# Redesigning a nanobody against glutamyl-tRNA amidotransferase

Target, bacterial glutamyl-tRNA amidotransferase: MTLQERISADMKEAMKARDKVRLAALRDIKSKIMLAMTESAGAEALDDTAVTKILSKQLKQREDTMVIYKDQGRDDLVAEEEAQAEVIRVYLPQPMTDAELSEAVTALIAEMGATSMADMGKVMGAASAKFAGRADGKAISALVRSNLG

Starting nanobody, numbered sequentially along the chain: QVQLVESGGGLVQPGGSLRLSCVASGFTSDEMLTAVFGWFRQAPGKEREGLSLINGESPYATSYSDSVKGRFTISRDNAKNTVYLQMNSLKPEDTAVYYCVAFSLEDVKPTYYWGQGTQVTVSS

Predicted starting complex, target first:
């Protein structure tokens, strides 16, 4: 079952349960997936990598919004954003530790046979896809540069 | 049956503002529970571009493309079944036909409904 299929099934479950928080979060996720799909002629679905990127971006946006609301003293709005963020986190893999990411990046570079900064773009494309939702893009970039340079 | 009717297009100078309206009709109560409304545009010679979507009752249930974020605001008036796109700081590159769109998200593959479009021209 793809992530997109799982999200759609969970949305139907939230509707039946009258779970307003879950339904709102899943509808928002699904609408963003729909927006992305309209860019792909003939595409009827996104693959799990693309869906994971959308979820990760949305989670970061909600986390950034929580910081703003906390600075404003609006703990009520922080709680609302956190509830939405928790729904999104269910579909993302657990974040990698620095050690896990460093090891994984080193292994990926070895698997690809990458040896120099000329390979940077290729390695970054693969790493971004493989670690989507589990690692910060800046952290990935720093590790790739360290291994290739 | 399901109809989306856009209005509010026209000619505007750069830096100006325009508000588009989209009146939706023919949706069942169940369809409205999962309905998402949005705005797309298509400039001559370019692919159709998604701009903004709005779902649910929460103001936090909106999304924007990077090309319009901060300049365009989507909103809806559920009592009037109307969706709005407020367009500020308009630029010549915003010239396009603007389409109202609705999705019914009940199923894995959503049903799409499109309006006929309204022309927006941003020119000196």
């Amino acid at each position: 079952m793809t992530l997109q299929e799982r999200i759609s099934a969970d949305m139907k479950e939230a509707m039946k349960a009258r779970d307003k928080v879950r339904l709102a979060a899943l509808r928002d996720i699904k609408s963003k997936i729909m927006l992305a799909m309209t860019e792909s002629a003939g595409a009827e679905a996104l693959d799990d990598t693309a869906v994971t990127k959308i979820l990760s971006k949305q989670l970061k946006q909600r986390e950034d919004t929580m910081v703003i609301y906390k600075d404003q003293g609006r703990d009520d709005l922080v709680a609302e954003e956190e509830a939405q963020a928790e729904v999104i986190r269910v579909y993302l893999p657990q974040p990698m530790t620095d050690a896990e990411l460093s090891e994984a990046v080193t292994a990926l570079i070895a698997e690809m046979g990458a040896t120099s900064m000329a390979d940077m773009g290729k390695v970054m494309g693969a790493a971004s896809a493989k670690f989507a939702g589990r690692a910060d893009g800046k952290a990935i970039s720093a590790l790739v540069r360290s291994n290739l340079g | 049956q399901v109809q989306l009717v856009e209005s509010g297009g026209g000619l505007v100078q750069p830096g100006g503002s325009l508000r588009l309206s989209c009146v939706a009709s023919g949706f069942t109560s169940d369809e409205m529970l999962t309905a998402v409304f949005g705005w797309f545009r298509q400039a001559p010679g370019k692919e159709r571009e998604g701009l903004s979507l709005i779902n649910g009752e929460s103001p936090y249930a909106t999304s924007y493309s990077d090309s319009v974020k901060g300049r365009f605001t989507i909103s809806r008036d559920n009592a009037k079944n109307t969706v709005y796109l407020q367009m500020n700081s308009l630029k010549p590159e915003d010239t396009a036909v603007y389409y109202c769109v609705a999705f019914s998200l009940e199923d894995v593959k959503p049903t799409y409904y499109w309006g006929q479009g309204t022309q927006v021209t941003v020119s000196s």

All structures and binding outcomes here were predicted by a model rather than measured.

## D107N

The first candidate made the change D107N in CDR3, where Asp107 formed a salt bridge with the target's Lys12 and a backbone hydrogen bond to its Lys30. It was predicted to bind about as well as the starting design, which remained the reference. Asn107 kept the backbone bond and hydrogen-bonded to Lys12, suggesting that the charge was dispensable.

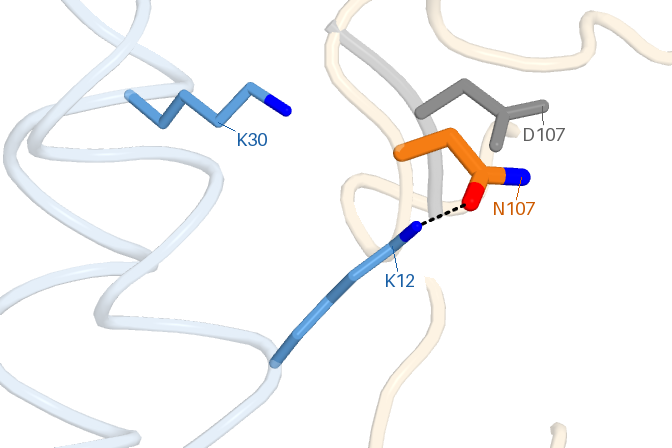
D107N near target Lys12 and Lys30, with the old side chain gray, the new one orange and target residues blue. Throughout, dashed lines are the polar contacts of just the one model drawn; a bond that most other predictions lack is treated as absent in the text.

## E106D, V108D and P110D

Three CDR3 residues became aspartate: Glu106, which grazed target Lys12, and Val108 and Pro110, which rested against target Glu5 and Met34 respectively. The candidate performed on par with the reference in the prediction and was not kept. Asp108 made a backbone hydrogen bond to Lys12 and Asp110 a salt bridge with target Lys30. Losses nearby, including binder Asp107's salt bridge, may have offset these gains.

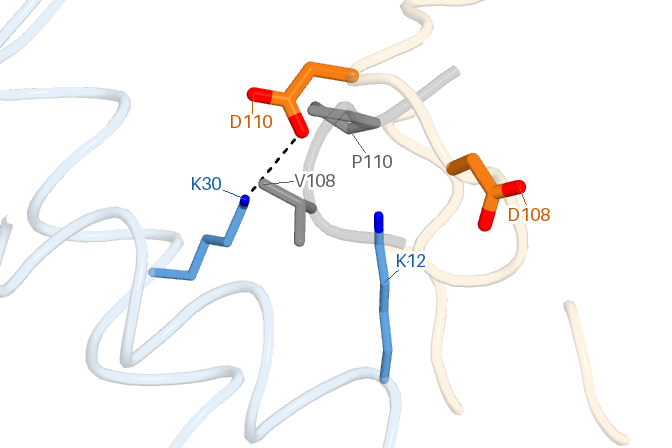
V108D and P110D near target Lys12 and Lys30, with the old binder laid onto the new pose.

## A61R

In CDR2, A61R replaced an alanine that only brushed target Asp28. Predicted engagement improved, and this candidate became the reference. Arg61 lay against the target's Asp28 and Arg62 and formed a salt bridge with its Glu81, while binder Glu57 and Ser58 gained backbone hydrogen bonds to target Arg27. The longer reach probably outweighed the cost of approaching Arg62's like charge.

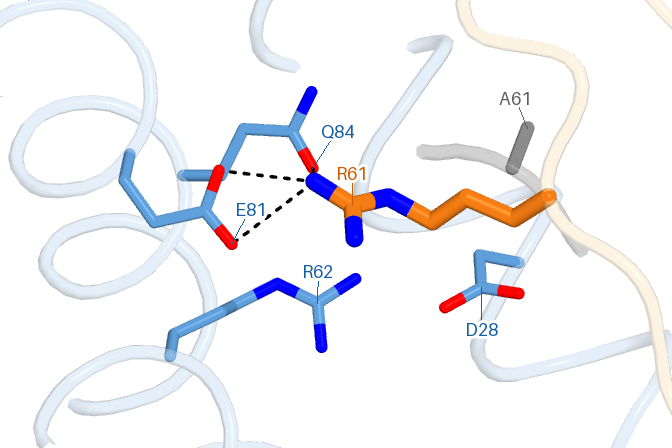
A61R with target Asp28, Arg62, Glu81 and Gln84.

## N55Q, P59Q and V108N

N55Q and P59Q altered CDR2 residues that touched target Arg27 and Ala24 respectively, while V108N replaced a CDR3 valine at the interface's fringe. The resulting binder was expected to hold on far less well than the reference. It could not be placed confidently on the target, so no contacts explained the drop.

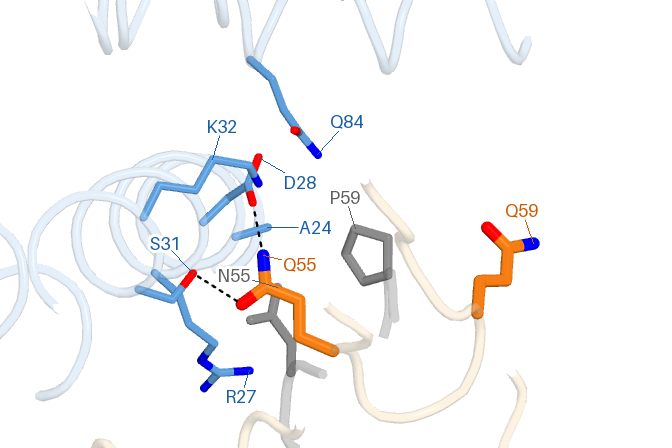
N55Q and P59Q amid target residues including Ala24, Arg27 and Ser31.

## L33D, S58N and E106G

This candidate changed one residue in each CDR. Leu33 leaned on target Leu23, both Leu33 and Ser58 made backbone hydrogen bonds to target Arg27, and Glu106 made only glancing contacts. In the model, it performed far worse than the reference and had no reliable pose. Putting a charge beside hydrophobic Leu23 may have hurt, although L33D was not isolated.

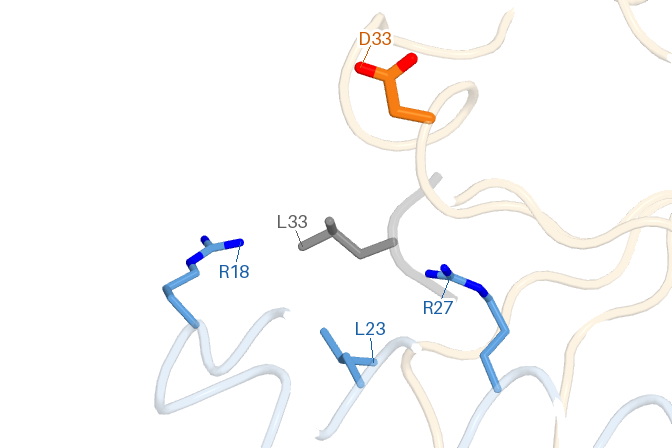
L33D near target Arg18, Leu23 and Arg27, with the variant laid onto the earlier design's pose.

## V108N

Here V108N came alone, replacing a CDR3 valine that skimmed the target's Glu5, Ser8 and Lys30. Computed engagement fell below that of the reference. The binder's placement was uncertain, and the valine's faint contacts did not explain the loss.

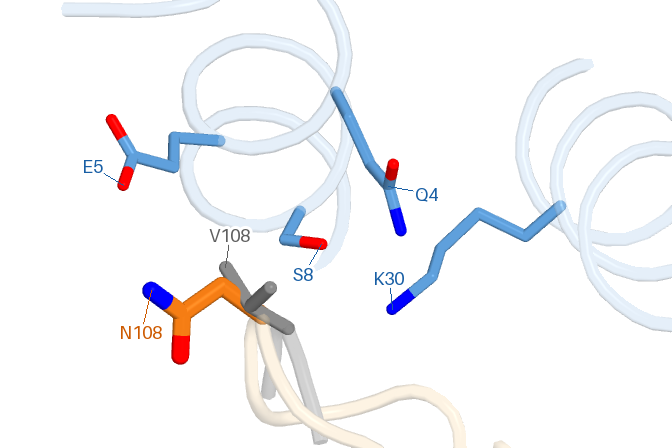
V108N with target Gln4, Glu5, Ser8 and Lys30.

## L105I, K109R and Y112I

These changes all fell in CDR3. Leu105 nestled among target Met11, Arg27, Lys30 and Ser31, Lys109 had no lasting contact, and Tyr112 touched target Met34. The binder bearing them was predicted to bind less well than the reference. Ile105 kept most of the leucine's contacts and Arg109 paired with target Glu44, but Ile112 left Met34. That loss, along with lost hydrogen bonds to target Lys32, may have outweighed the new salt bridge.

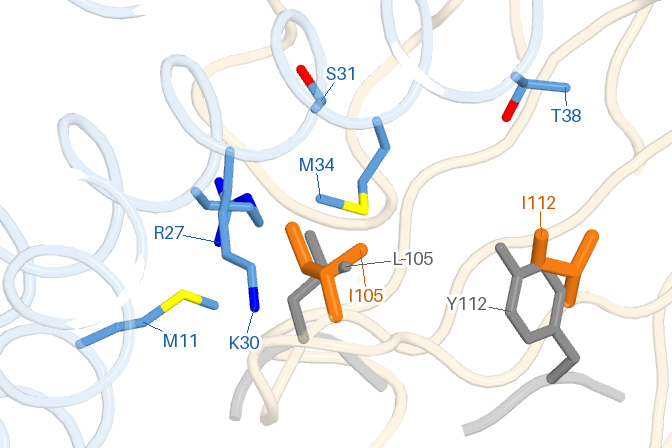
L105I and Y112I amid target residues including Met11, Lys30, Met34 and Thr38.

## M32L, G56P and L105F

M32L altered a CDR1 residue that grazed target Arg27, and G56P a CDR2 glycine with no steady contact. L105F enlarged the CDR3 leucine lying against target Met11, Arg27, Lys30 and Ser31. This candidate performed far better than the reference in the prediction and replaced it, carrying A61R along.

Phe105 kept those packing partners and added target Met34, Pro56 settled against Arg27, and Leu32 made no stable contact. Binder Asn55 also gained a hydrogen bond to Ser31. The aromatic ring may have filled its site more fully while proline stiffened CDR2, but no single change could be given the credit.

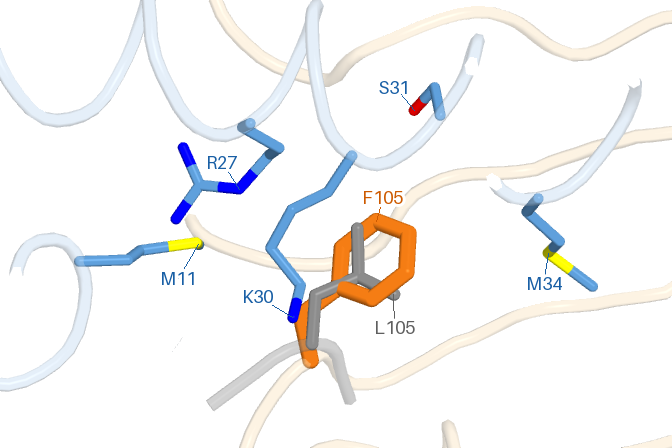
L105F with target Met11, Arg27, Lys30, Ser31 and Met34.

## N55Y

N55Y replaced the CDR2 asparagine that rested on target Arg27 and hydrogen-bonded to target Ser31. Modelled engagement dropped far below that of the reference. Tyr55 instead lay against target Asp28 and bonded to its backbone, and the binder shifted, pulling its Arg61 off Asp28. The ring probably could not reproduce asparagine's close polar fit.

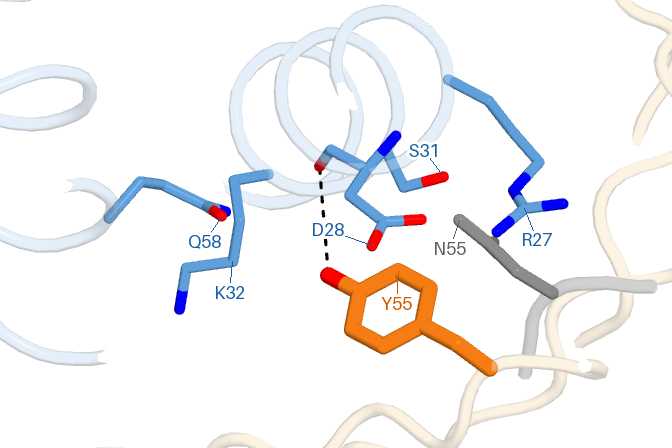
N55Y amid target residues including Arg27, Asp28 and Ser31.

## E57A, F103L and E106D

E57A removed a CDR2 glutamate that touched target Ala24 and formed a salt bridge with target Arg27. In CDR3, F103L altered a contact with target Met34, and E106D a residue with no steady partner. The candidate was expected to bind less well than the reference. Leu103 still reached Met34, but Ala57 scarcely met Arg27, making the lost salt bridge a plausible cause.

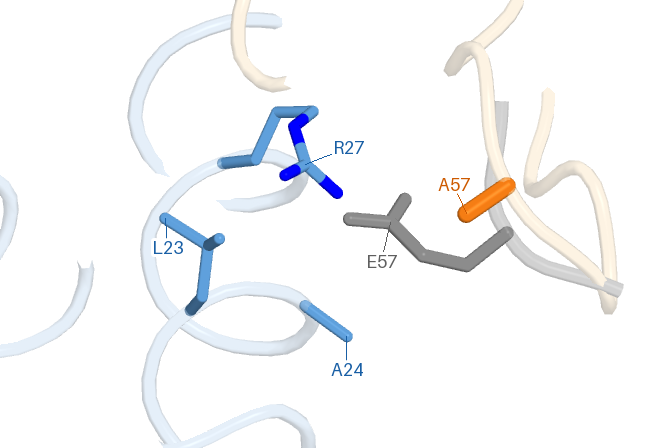
E57A with target Leu23, Ala24 and Arg27.

## V36N, R61Y and K109Y

Before these changes, Val36 in CDR1 touched target Arg27, Arg61 in CDR2 reached target Asp28, Arg62 and Glu81, and Lys109 in CDR3 had no stable contact. The candidate's predicted performance was far worse than the reference's. Both tyrosines found partners, but Asn36 found none, and the pose shifted, breaking binder Asn55's bond to target Ser31. The new contacts apparently could not repay the disruption around Arg27 and Ser31.

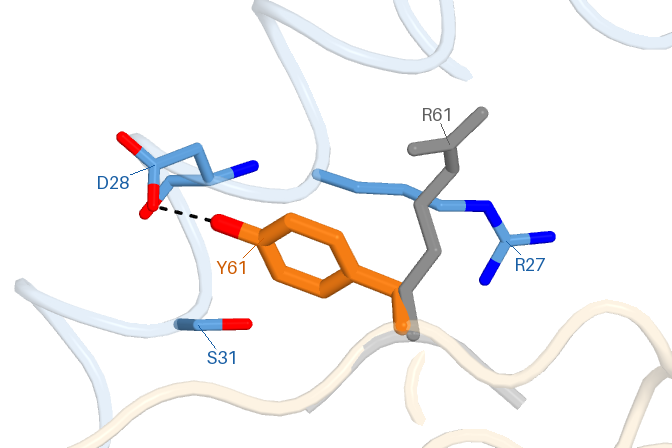
R61Y near target Arg27, Asp28 and Ser31, with the old binder laid onto the new pose.

## L53K, F103L and V108T

L53K put a charge where CDR2's Leu53 lay against target Ser31, Met34 and Leu35. In CDR3, F103L changed another Met34 contact, and V108T a residue with no steady partner. Computed engagement was sharply reduced relative to the reference. Lys53 formed a salt bridge with target Asp28, but the binder moved and its Asn55 lost both contacts. Lysine may have suited this largely hydrophobic patch poorly, though it was not tested alone.

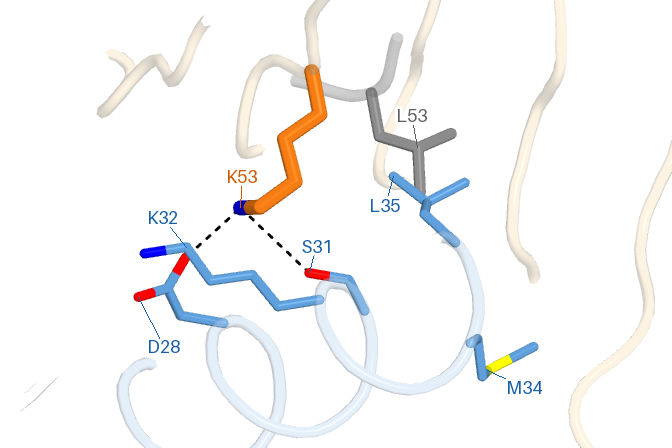
L53K with target Asp28, Ser31, Lys32, Met34 and Leu35.

## N55S

N55S shortened the CDR2 side chain that met the target's Arg27 and Ser31. This binder was predicted to attach less well than the reference. Ser55 made no lasting contact, and the pose shifted. With both a smaller and a larger residue faring worse, the site seemed to favor asparagine's particular length and hydrogen-bonding geometry.

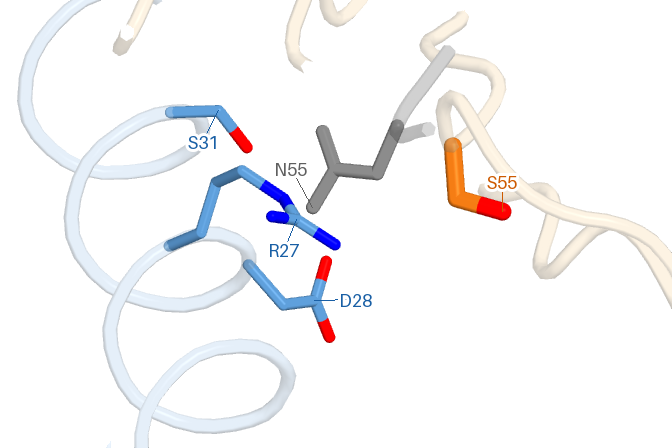
N55S with target Arg27, Asp28 and Ser31.

## R61Y

On its own, R61Y replaced the CDR2 arginine that touched target Asp28 and Arg62 and paired with target Glu81. The candidate performed about level with the reference in the model, so Arg61 stayed. Tyr61 lay against the target's Ala24, Asp28 and Gln84, hydrogen-bonding to the last. A large side chain with a polar tip appeared to be enough, even without a salt bridge.

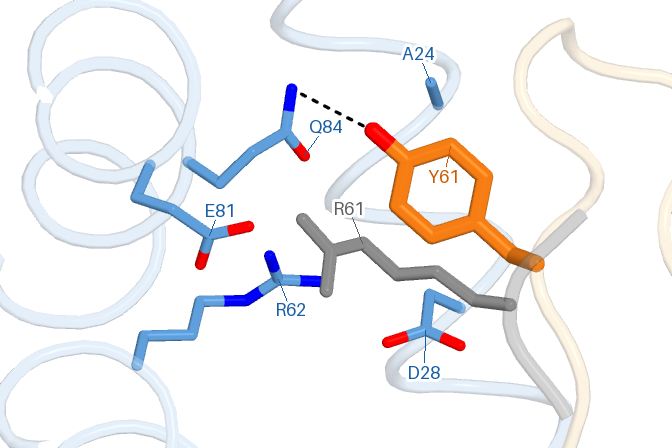
R61Y with target Ala24, Asp28, Arg62, Glu81 and Gln84.

## E57A

E57A alone trimmed the CDR2 glutamate that touched target Ala24 and paired with target Arg27. Predicted engagement fell far below that of the reference. Ala57 only brushed Arg27, and more distant contacts with target Lys32, Met34 and Glu39 were lost, suggesting that the glutamate helped anchor the binder. The contacts did not clearly explain why the same change cost less alongside F103L and E106D.

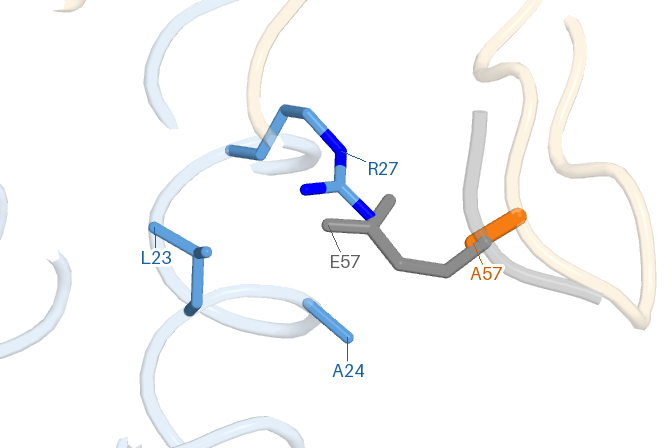
E57A beside target Leu23, Ala24 and Arg27.

## T34Q, P56W and Y112V

These changes spanned the three CDRs: Thr34 grazed target Arg27, Pro56 pressed against it, and Tyr112 touched target Met34. The binder bearing them was expected to bind far less well than the reference. Gln34 made only faint contacts, and neither Trp56 nor Val112 held a steady one. Lost packing at both Arg27 and Met34 was a likely reason.

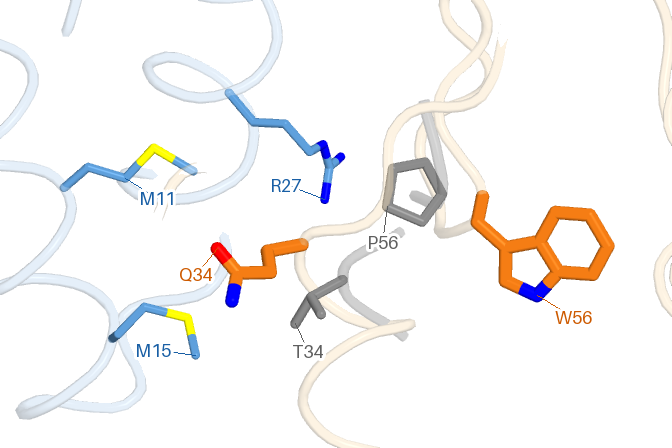
T34Q and P56W with target Met11, Met15 and Arg27.

## P56W

By itself, P56W exchanged the CDR2 proline resting on target Arg27 for a bulky aromatic residue. The candidate performed far worse than the reference in the prediction. Trp56 found no stable partner, and binder Asn55 lost its hydrogen bond to target Ser31. Proline's compact, rigid ring probably both fitted against Arg27 and helped position its neighbors.

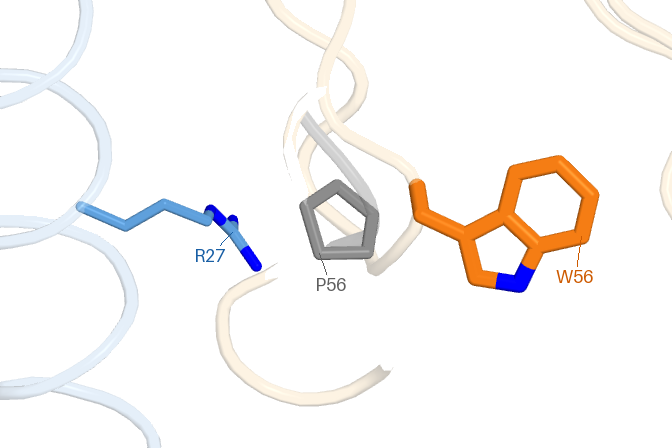
P56W with target Arg27.

## N55S, F105I and Y112A

Three side chains shrank together. Asn55 in CDR2 had met target Arg27 and Ser31, while in CDR3 Phe105 had spanned the target surface from Met11 to Met34 and Tyr112 had touched Met34. Modelled engagement was greatly reduced relative to the reference, and no trustworthy pose emerged. N55S had already hurt alone, and removing two aromatic rings probably added to the damage.

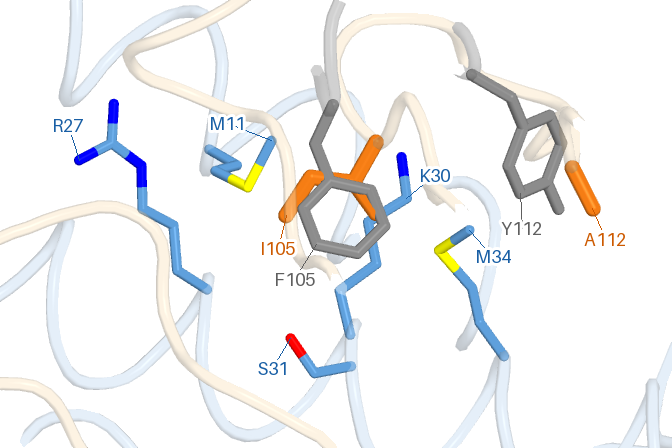
F105I and Y112A amid target residues including Met11, Arg27 and Met34.

## The resulting design

The best design came from the eighth candidate and carried M32L, G56P, A61R and L105F. It was predicted to bind far better than the starting nanobody, with moderate confidence in the modelled interface.

Final sequence: QVQLVESGGGLVQPGGSLRLSCVASGFTSDELLTAVFGWFRQAPGKEREGLSLINPESPYRTSYSDSVKGRFTISRDNAKNTVYLQMNSLKPEDTAVYYCVAFSFEDVKPTYYWGQGTQVTVSS

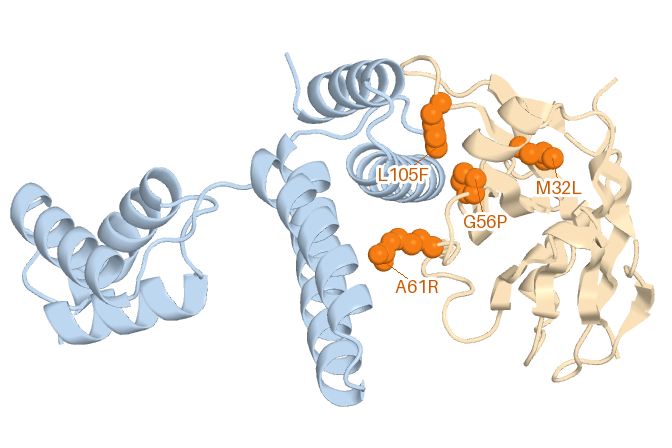
The whole final complex, with the target pale blue, the binder pale orange and the side chains changed by M32L, G56P, A61R and L105F as orange spheres.

## What this target wants from a binder

The predictions favored a binder that gripped the helical surface around the target's Arg27, Ser31 and Met34. The clearest preferences lay in CDR2: asparagine at 55 to hydrogen-bond with Ser31, compact proline at 56 against Arg27, and glutamate at 57 to pair with that arginine's charge. Binder position 61 favored a large side chain with a polar end, with arginine and tyrosine serving about equally.

Around target Met34, the favored design supplied hydrophobic and aromatic side chains: Phe40 in the framework, Leu53 in CDR2, and Phe103, Phe105 and Tyr112 in CDR3. Their individual importance was less certain, since none was changed alone.

The predictions argued against resizing binder Asn55, putting bulk at 56 or trimming Glu57 to alanine, and against V108N for unclear reasons. More tentatively, they disfavored charges in place of binder Leu33 or Leu53 and smaller residues at 112. New contacts elsewhere generally did not make up for loosening the hold on the target's Arg27, Ser31 and Met34.